Q: The target is a DUF4783 domain-containing protein from Bacteroidota.

Target sequence: MQRLFIILFLAVSGQIFGQGEAAFFTAFKNNDIPVIENYLEQQLDFCLFENQQFLSNKEVSAQLKKFLSSNKVVAVEVLHKGTSKNGNAQYKVAKLITANDTYRLFVFSSGAINAKSIKELRIDKF

Starting binder: NSLRKRRRTMYEPIMKAMREAAKKAGLPEEAMLYPEGDLMENFGVTKEQFDKFEEEFQKAFDEKAEEAAEEEAKQQ

A model of the two together, with the target as the first chain:
Amino acid sequence: MQRLFIILFLAVSGQIFGQGEAAFFTAFKNNDIPVIENYLEQQLDFCLFENQQFLSNKEVSAQLKKFLSSNKVVAVEVLHKGTSKNGNAQYKVAKLITANDTYRLFVFSSGAINAKSIKELRIDKF
Amino acid sequence: NSLRKRRRTMYEPIMKAMREAAKKAGLPEEAMLYPEGDLMENFGVTKEQFDKFEEEFQKAFDEKAEEAAEEEAKQQ
């Protein structure tokens, strides 16, 4: 009982820590634009295939809506991630596997991926 | 004008720090497109090389994150 409880607690703690991240990537799979938008800072750096812009969260979500409507996401695989020593900066590099092609997704956040935490989002060819 | 238009993104410095850390650790630069297990199984990367890479990259990432935070504070 106690050993099973300890294992479950660690698994739940790991899922809680990544819960915002998992929900963010799941929203890509579900084309759930309102959910994605809620993770974005009010203004953020956004790059889609060499087009680097500094946009509002609503402008970014509008571009993502168009992109994800044309590129149905099948899976998201995190390839690399990092956290600054104080936890105030994090990045993820992920493979965005779609029905059309595979893309590279870069996310930079002020701490763990959470509401209004994403300062930079980039989609490139893989 | 250029100060207001100059946006520092984190993608380029992070990717550069990864490549430099990989070089210092004796890894190929593109190795960071692969998980640790693949690096060790498929590219002959030793545990010591991977640990060196992580140490060097962590230092560089912490420095870039601190610089970005300081830059942001100056613009406030």

A: Every structure and outcome here is computed, with no laboratory measurement behind it.

Q: Tell me whether M10E leaves predicted binding better or worse than the starting binder, our reference.

A: Far worse, and the mutant cannot be placed reliably on the target. Met10, in the binder's first helix, lies against target Phe108 and makes a backbone hydrogen bond to Glu120. A negative charge probably suits neither the aromatic ring nor the acidic neighbour.

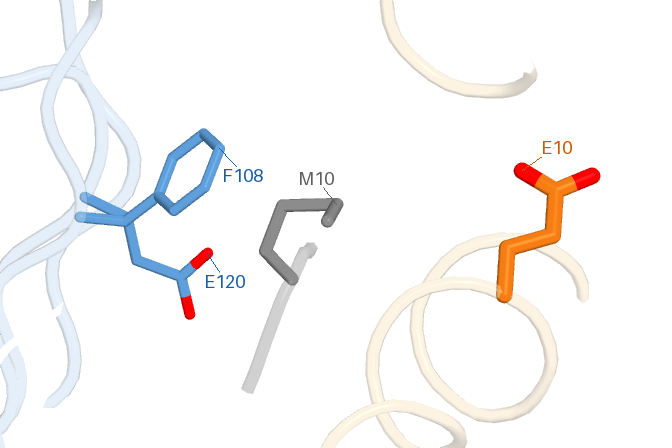
M10E is overlaid on the reference pose near target Phe108 and Glu120, with the old side chain gray, the new one orange and target residues blue. Throughout, dashed lines are the polar contacts of just the one model drawn; the description keeps to bonds found in a majority of the models.

Q: Should I expect F61I to leave binding intact, or change it?

A: Expect a change for the worse. Phe61, in the binder's second helix, covers target Thr83, Ser84, Ala89, Gln90, Tyr91 and Phe108. Isoleucine keeps only Tyr91, and binder Glu72 loses its salt bridge to target Lys119. A broad ring seems to fill this surface better than a branched chain.

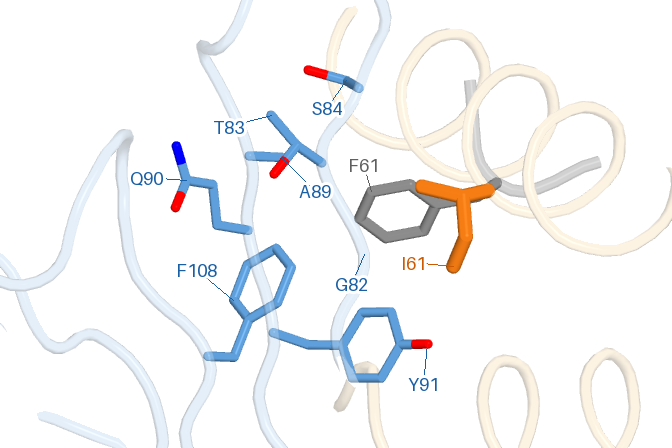
F61I is shown with target residues including Thr83, Tyr91 and Phe108.

Q: Might the R7H mutant be expected to bind more poorly?

A: No, it should bind similarly, so the reference keeps Arg7. This loop residue forms a salt bridge with target Asp45 and rests on Phe54. Histidine retains only Phe54, while binder Tyr11 gains a hydrogen bond to target Arg104. The salt bridge looks dispensable.

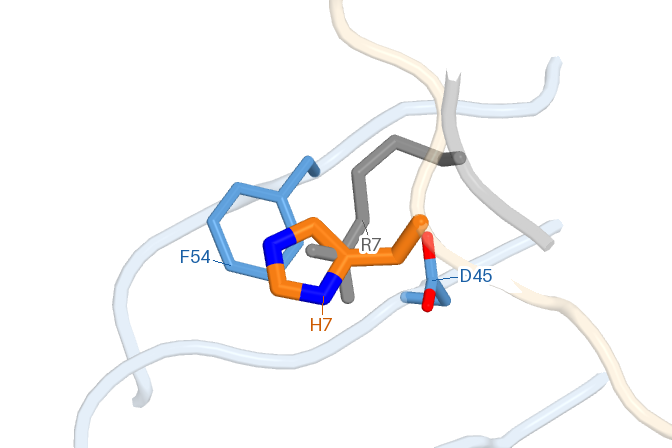
R7H is shown with target Asp45 and Phe54.

Q: Is predicted binding better or worse with Y11K?

A: Much worse, with no dependable bound arrangement. Tyr11, in the binder's first helix, sits against target Phe106 and Arg122, its backbone hydrogen-bonded to Glu120. Lysine removes the ring and would bring positive charge near Arg122, either of which could hurt.

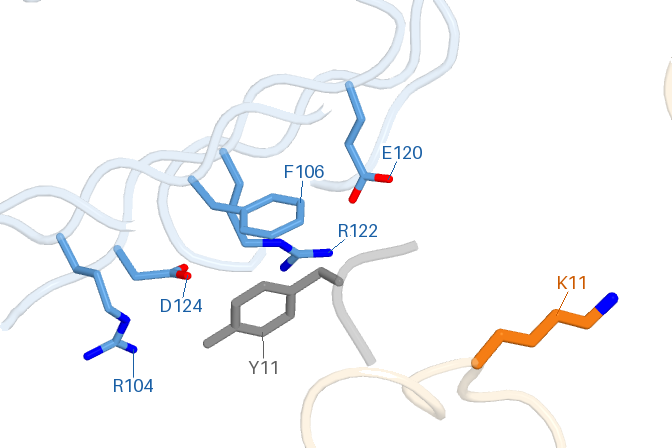
Y11K is overlaid on the reference pose near target Phe106, Glu120 and Arg122.

Q: Should I expect D62R to change binding?

A: Yes, the prediction worsens. Asp62, in the binder's second helix, touches target Lys85 and hydrogen-bonds to its backbone. Arginine meets Ser84 instead, and binder Gln58 loses its hydrogen bond to the backbone of target Thr83. A short acid presumably fits this lysine-bearing loop better than a long base.

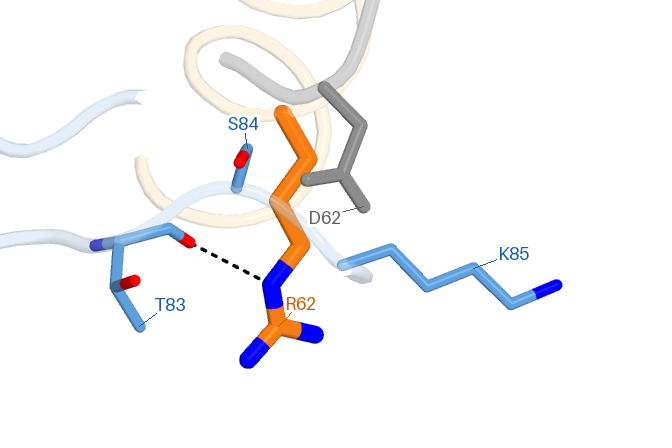
D62R is shown with target Thr83, Ser84 and Lys85.

Q: Might L33M be expected to weaken binding?

A: No, predicted binding is about equal, and Leu33 stays. In its binder loop, leucine only grazes target Leu79, whereas methionine leans on Arg104. That new contact brings no evident benefit.

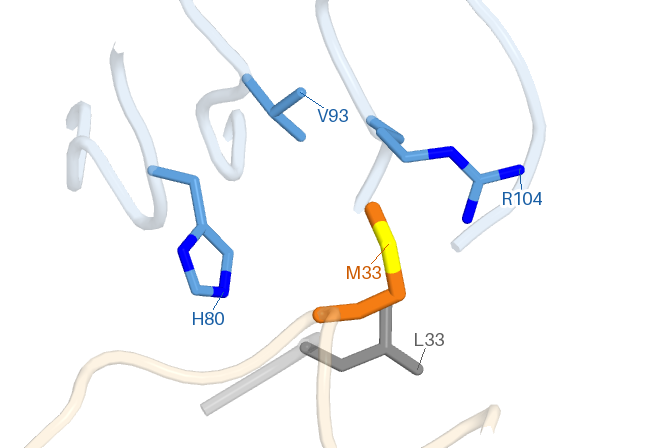
L33M is shown with target His80, Val93 and Arg104.

Q: Tell me how M18Y compares with the reference in predicted binding.

A: Better, and this mutant becomes the reference. Met18, in the binder's first helix, touches target Tyr91, while tyrosine lies against His80. Binder Met15, Leu33 and Pro35 also gain contacts with target Val93, Phe126 and Glu77, respectively. The ring may suit the histidine and help seat the surrounding residues.

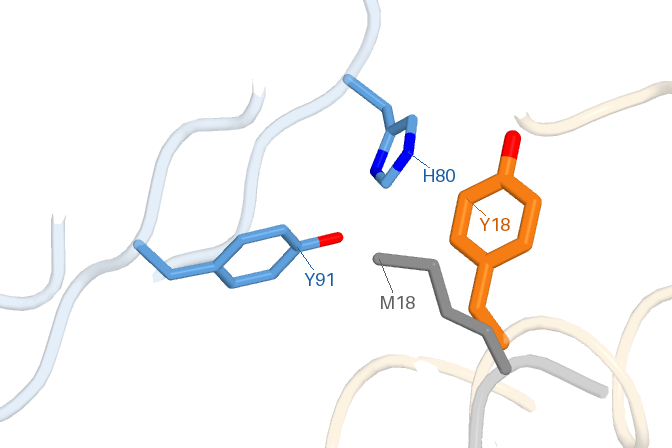
M18Y is shown with target His80 and Tyr91.

Q: Should I expect L39Y to leave binding intact?

A: No, it is predicted to weaken it. Leu39, in a binder loop, has no lasting contact with the target, and tyrosine merely brushes target His80. The contacts do not explain the decline.

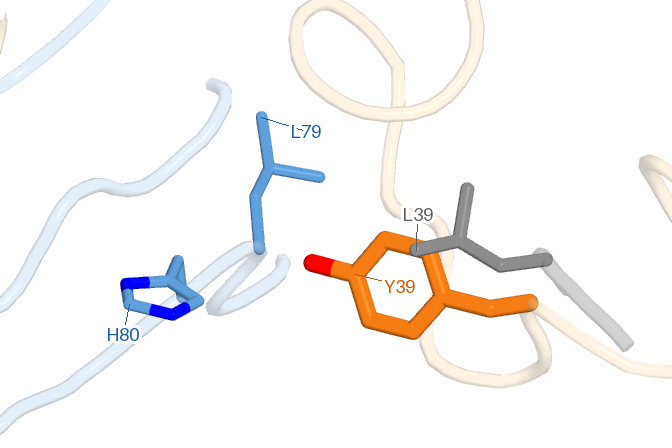
L39Y is shown near target Leu79 and His80, with the old binder overlaid on the new pose.

Q: Might the Y34D mutant be expected to bind more poorly?

A: Yes, poorer binding is expected. Both residues only skim target Leu79 from the binder's loop. However, the contacts with target Val93, Phe126 and Glu77 that arrived with M18Y disappear. Tyrosine may help hold the loop in shape.

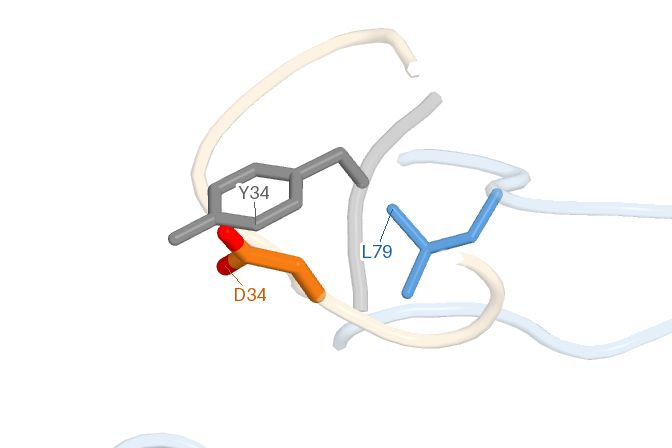
Y34D is shown with target Leu79.

Q: Does P35I leave predicted binding better or worse?

A: Far worse. Pro35, in the same binder loop, rests on target Glu77 and Leu79. Isoleucine keeps only Leu79, and binder Met15 and Leu33 part from target Val93 and Phe126. Proline restricts the backbone, which may set the loop against this target strand.

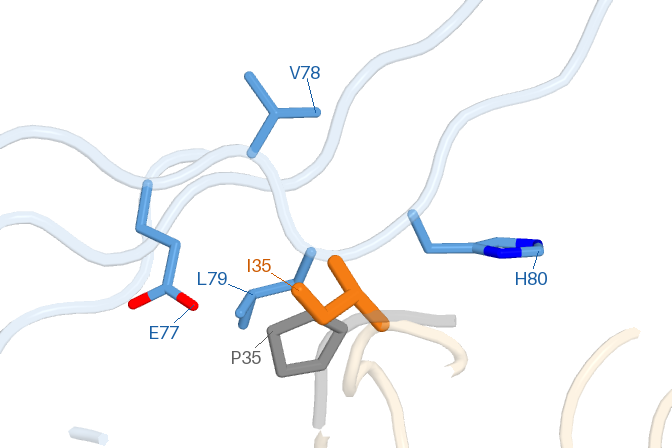
P35I is shown with target Glu77, Val78, Leu79 and His80.

Q: Should I expect R7V to preserve binding, or alter it?

A: Expect it to stay about the same, and the reference is unchanged. Valine gives up both the salt bridge to target Asp45 and the contact with Phe54. Together with R7H, this suggests that binder Arg7 contributes little.

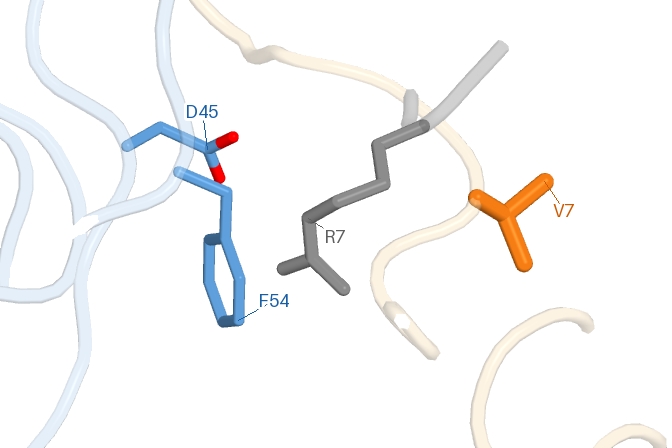
R7V is shown with target Asp45 and Phe54.

Q: Might E36D be expected to weaken binding?

A: Yes, it should bind less well. Binder Glu36, also in the loop, makes a backbone-to-backbone hydrogen bond with target Leu79 and lies against His80. Aspartate hardly reaches Leu79, and the binder's contacts with target Val93, Phe126 and Glu77 vanish. The charge is unchanged, so length or backbone preference probably matters.

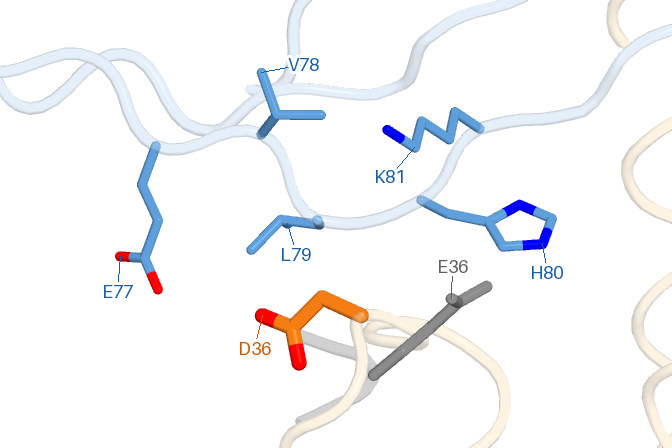
E36D is shown with the target strand from Glu77 to Lys81.

Q: Tell me whether predicted binding is better or worse with E12Q.

A: Much worse. Neither residue, in the binder's first helix, touches the target consistently. Yet the binder shifts, its Met10 leaves target Phe108 and Glu120, and its Arg19 approaches the like-charged target Arg104. Losing a negative charge may matter, but local contacts do not explain the shift.

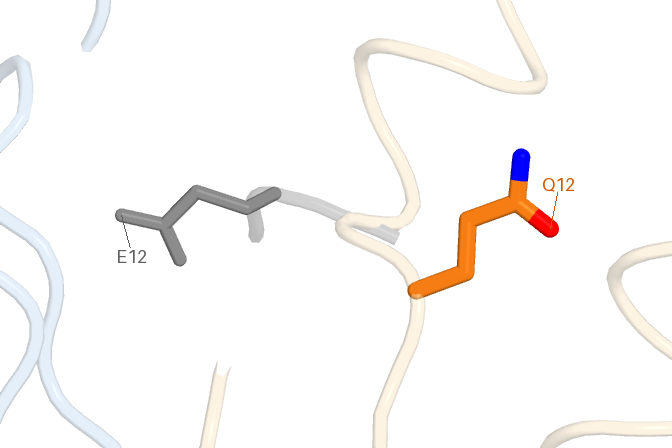
E12Q is shown with the old binder overlaid on the new pose and no target residue near enough to draw.

Q: Should I expect Y11V to leave binding intact, or change it?

A: Expect a large change for the worse. In this reference, binder Tyr11 hydrogen-bonds to target Arg104 besides engaging Phe106, Arg122 and Glu120. Valine only grazes Gln52, the binder moves, and its Met10 loses its hold too. Since lysine also fares badly, the missing tyrosine is the likely common cause.

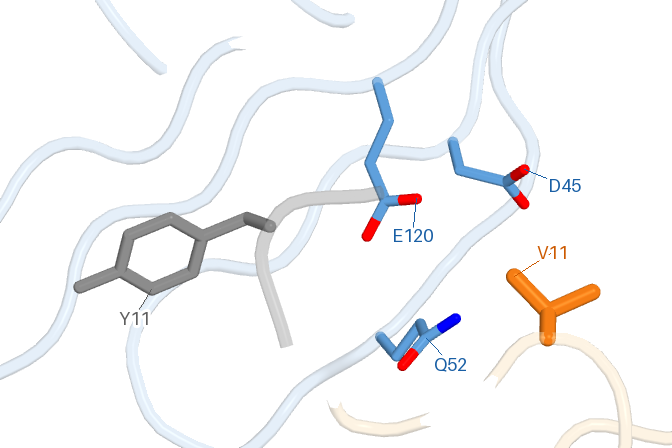
Y11V is shown near target Asp45, Gln52 and Glu120, with the old binder overlaid on the new pose.

Q: Might the A68K mutant be expected to bind more poorly?

A: No, it should bind better, and it becomes the reference. Ala68, in the binder's second helix, makes no regular target contact, while lysine lightly touches target Asp45 and Phe108. Attraction to the aspartate is plausible, though such faint contacts leave the reason uncertain.

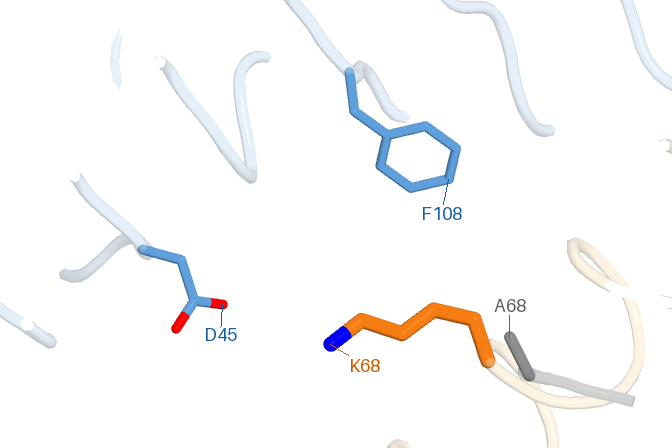
A68K is shown with target Asp45 and Phe108.

Q: Does Y34D leave predicted binding better or worse than this reference?

A: Worse, as before. The slight contact moves from target Leu79 to Arg104, and binder Met15 loses target His80, Tyr91 and Val93. Both Y34D mutants disturb Met15, suggesting an indirect supporting role for binder Tyr34.

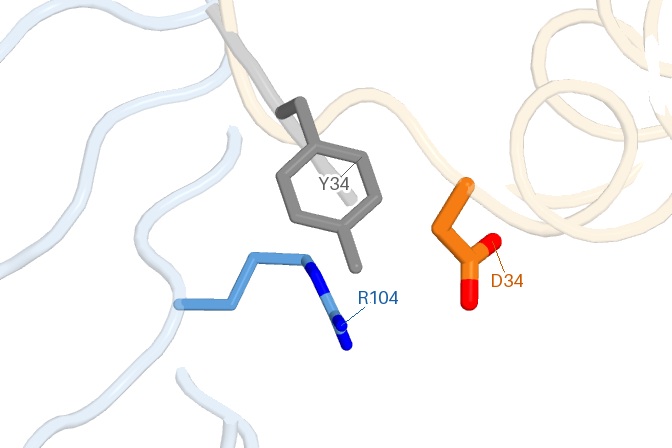
Y34D is shown near target Arg104, with the old binder overlaid on the new pose.

Q: Which design comes out best?

A: The one carrying M18Y and A68K. It is predicted to bind far better than the starting binder, with a confidently modelled interface.

Final sequence: NSLRKRRRTMYEPIMKAYREAAKKAGLPEEAMLYPEGDLMENFGVTKEQFDKFEEEFQKAFDEKAEEKAEEEAKQQ

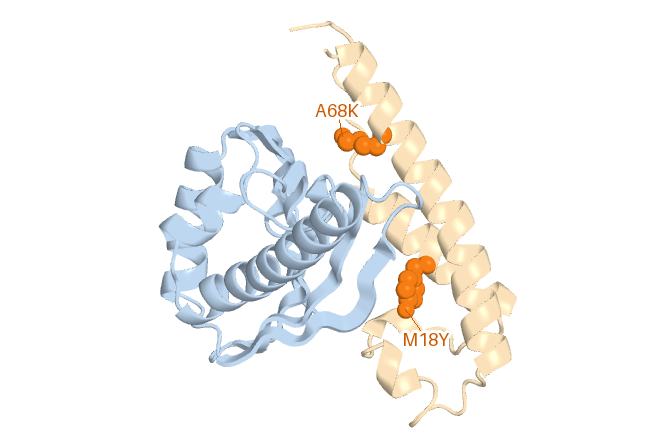
The final complex shows the target in pale blue and the binder in pale orange, with the M18Y and A68K side chains as orange spheres.

Q: What does this target want from a binder?

A: The predictions favor hydrophobic and aromatic side chains over the target's Tyr91, Phe106 and Phe108, notably binder Met10, Tyr11 and Phe61, with backbone hydrogen bonds to target Glu120. They also favor binder Tyr18 against target His80, Asp62 at target Lys85, and Lys68 near target Asp45.

Along the target's Glu77 to His80 strand, they prefer the binder loop with Tyr34, Pro35 and Glu36 intact. Binder positions 7 and 33 tolerate the replacements tried. The changes to avoid are an acid at binder position 10, losing the ring at 11 or 61, and arginine at 62. Binder Glu12 and Leu39 are also best kept, even though neither steadily touches the target.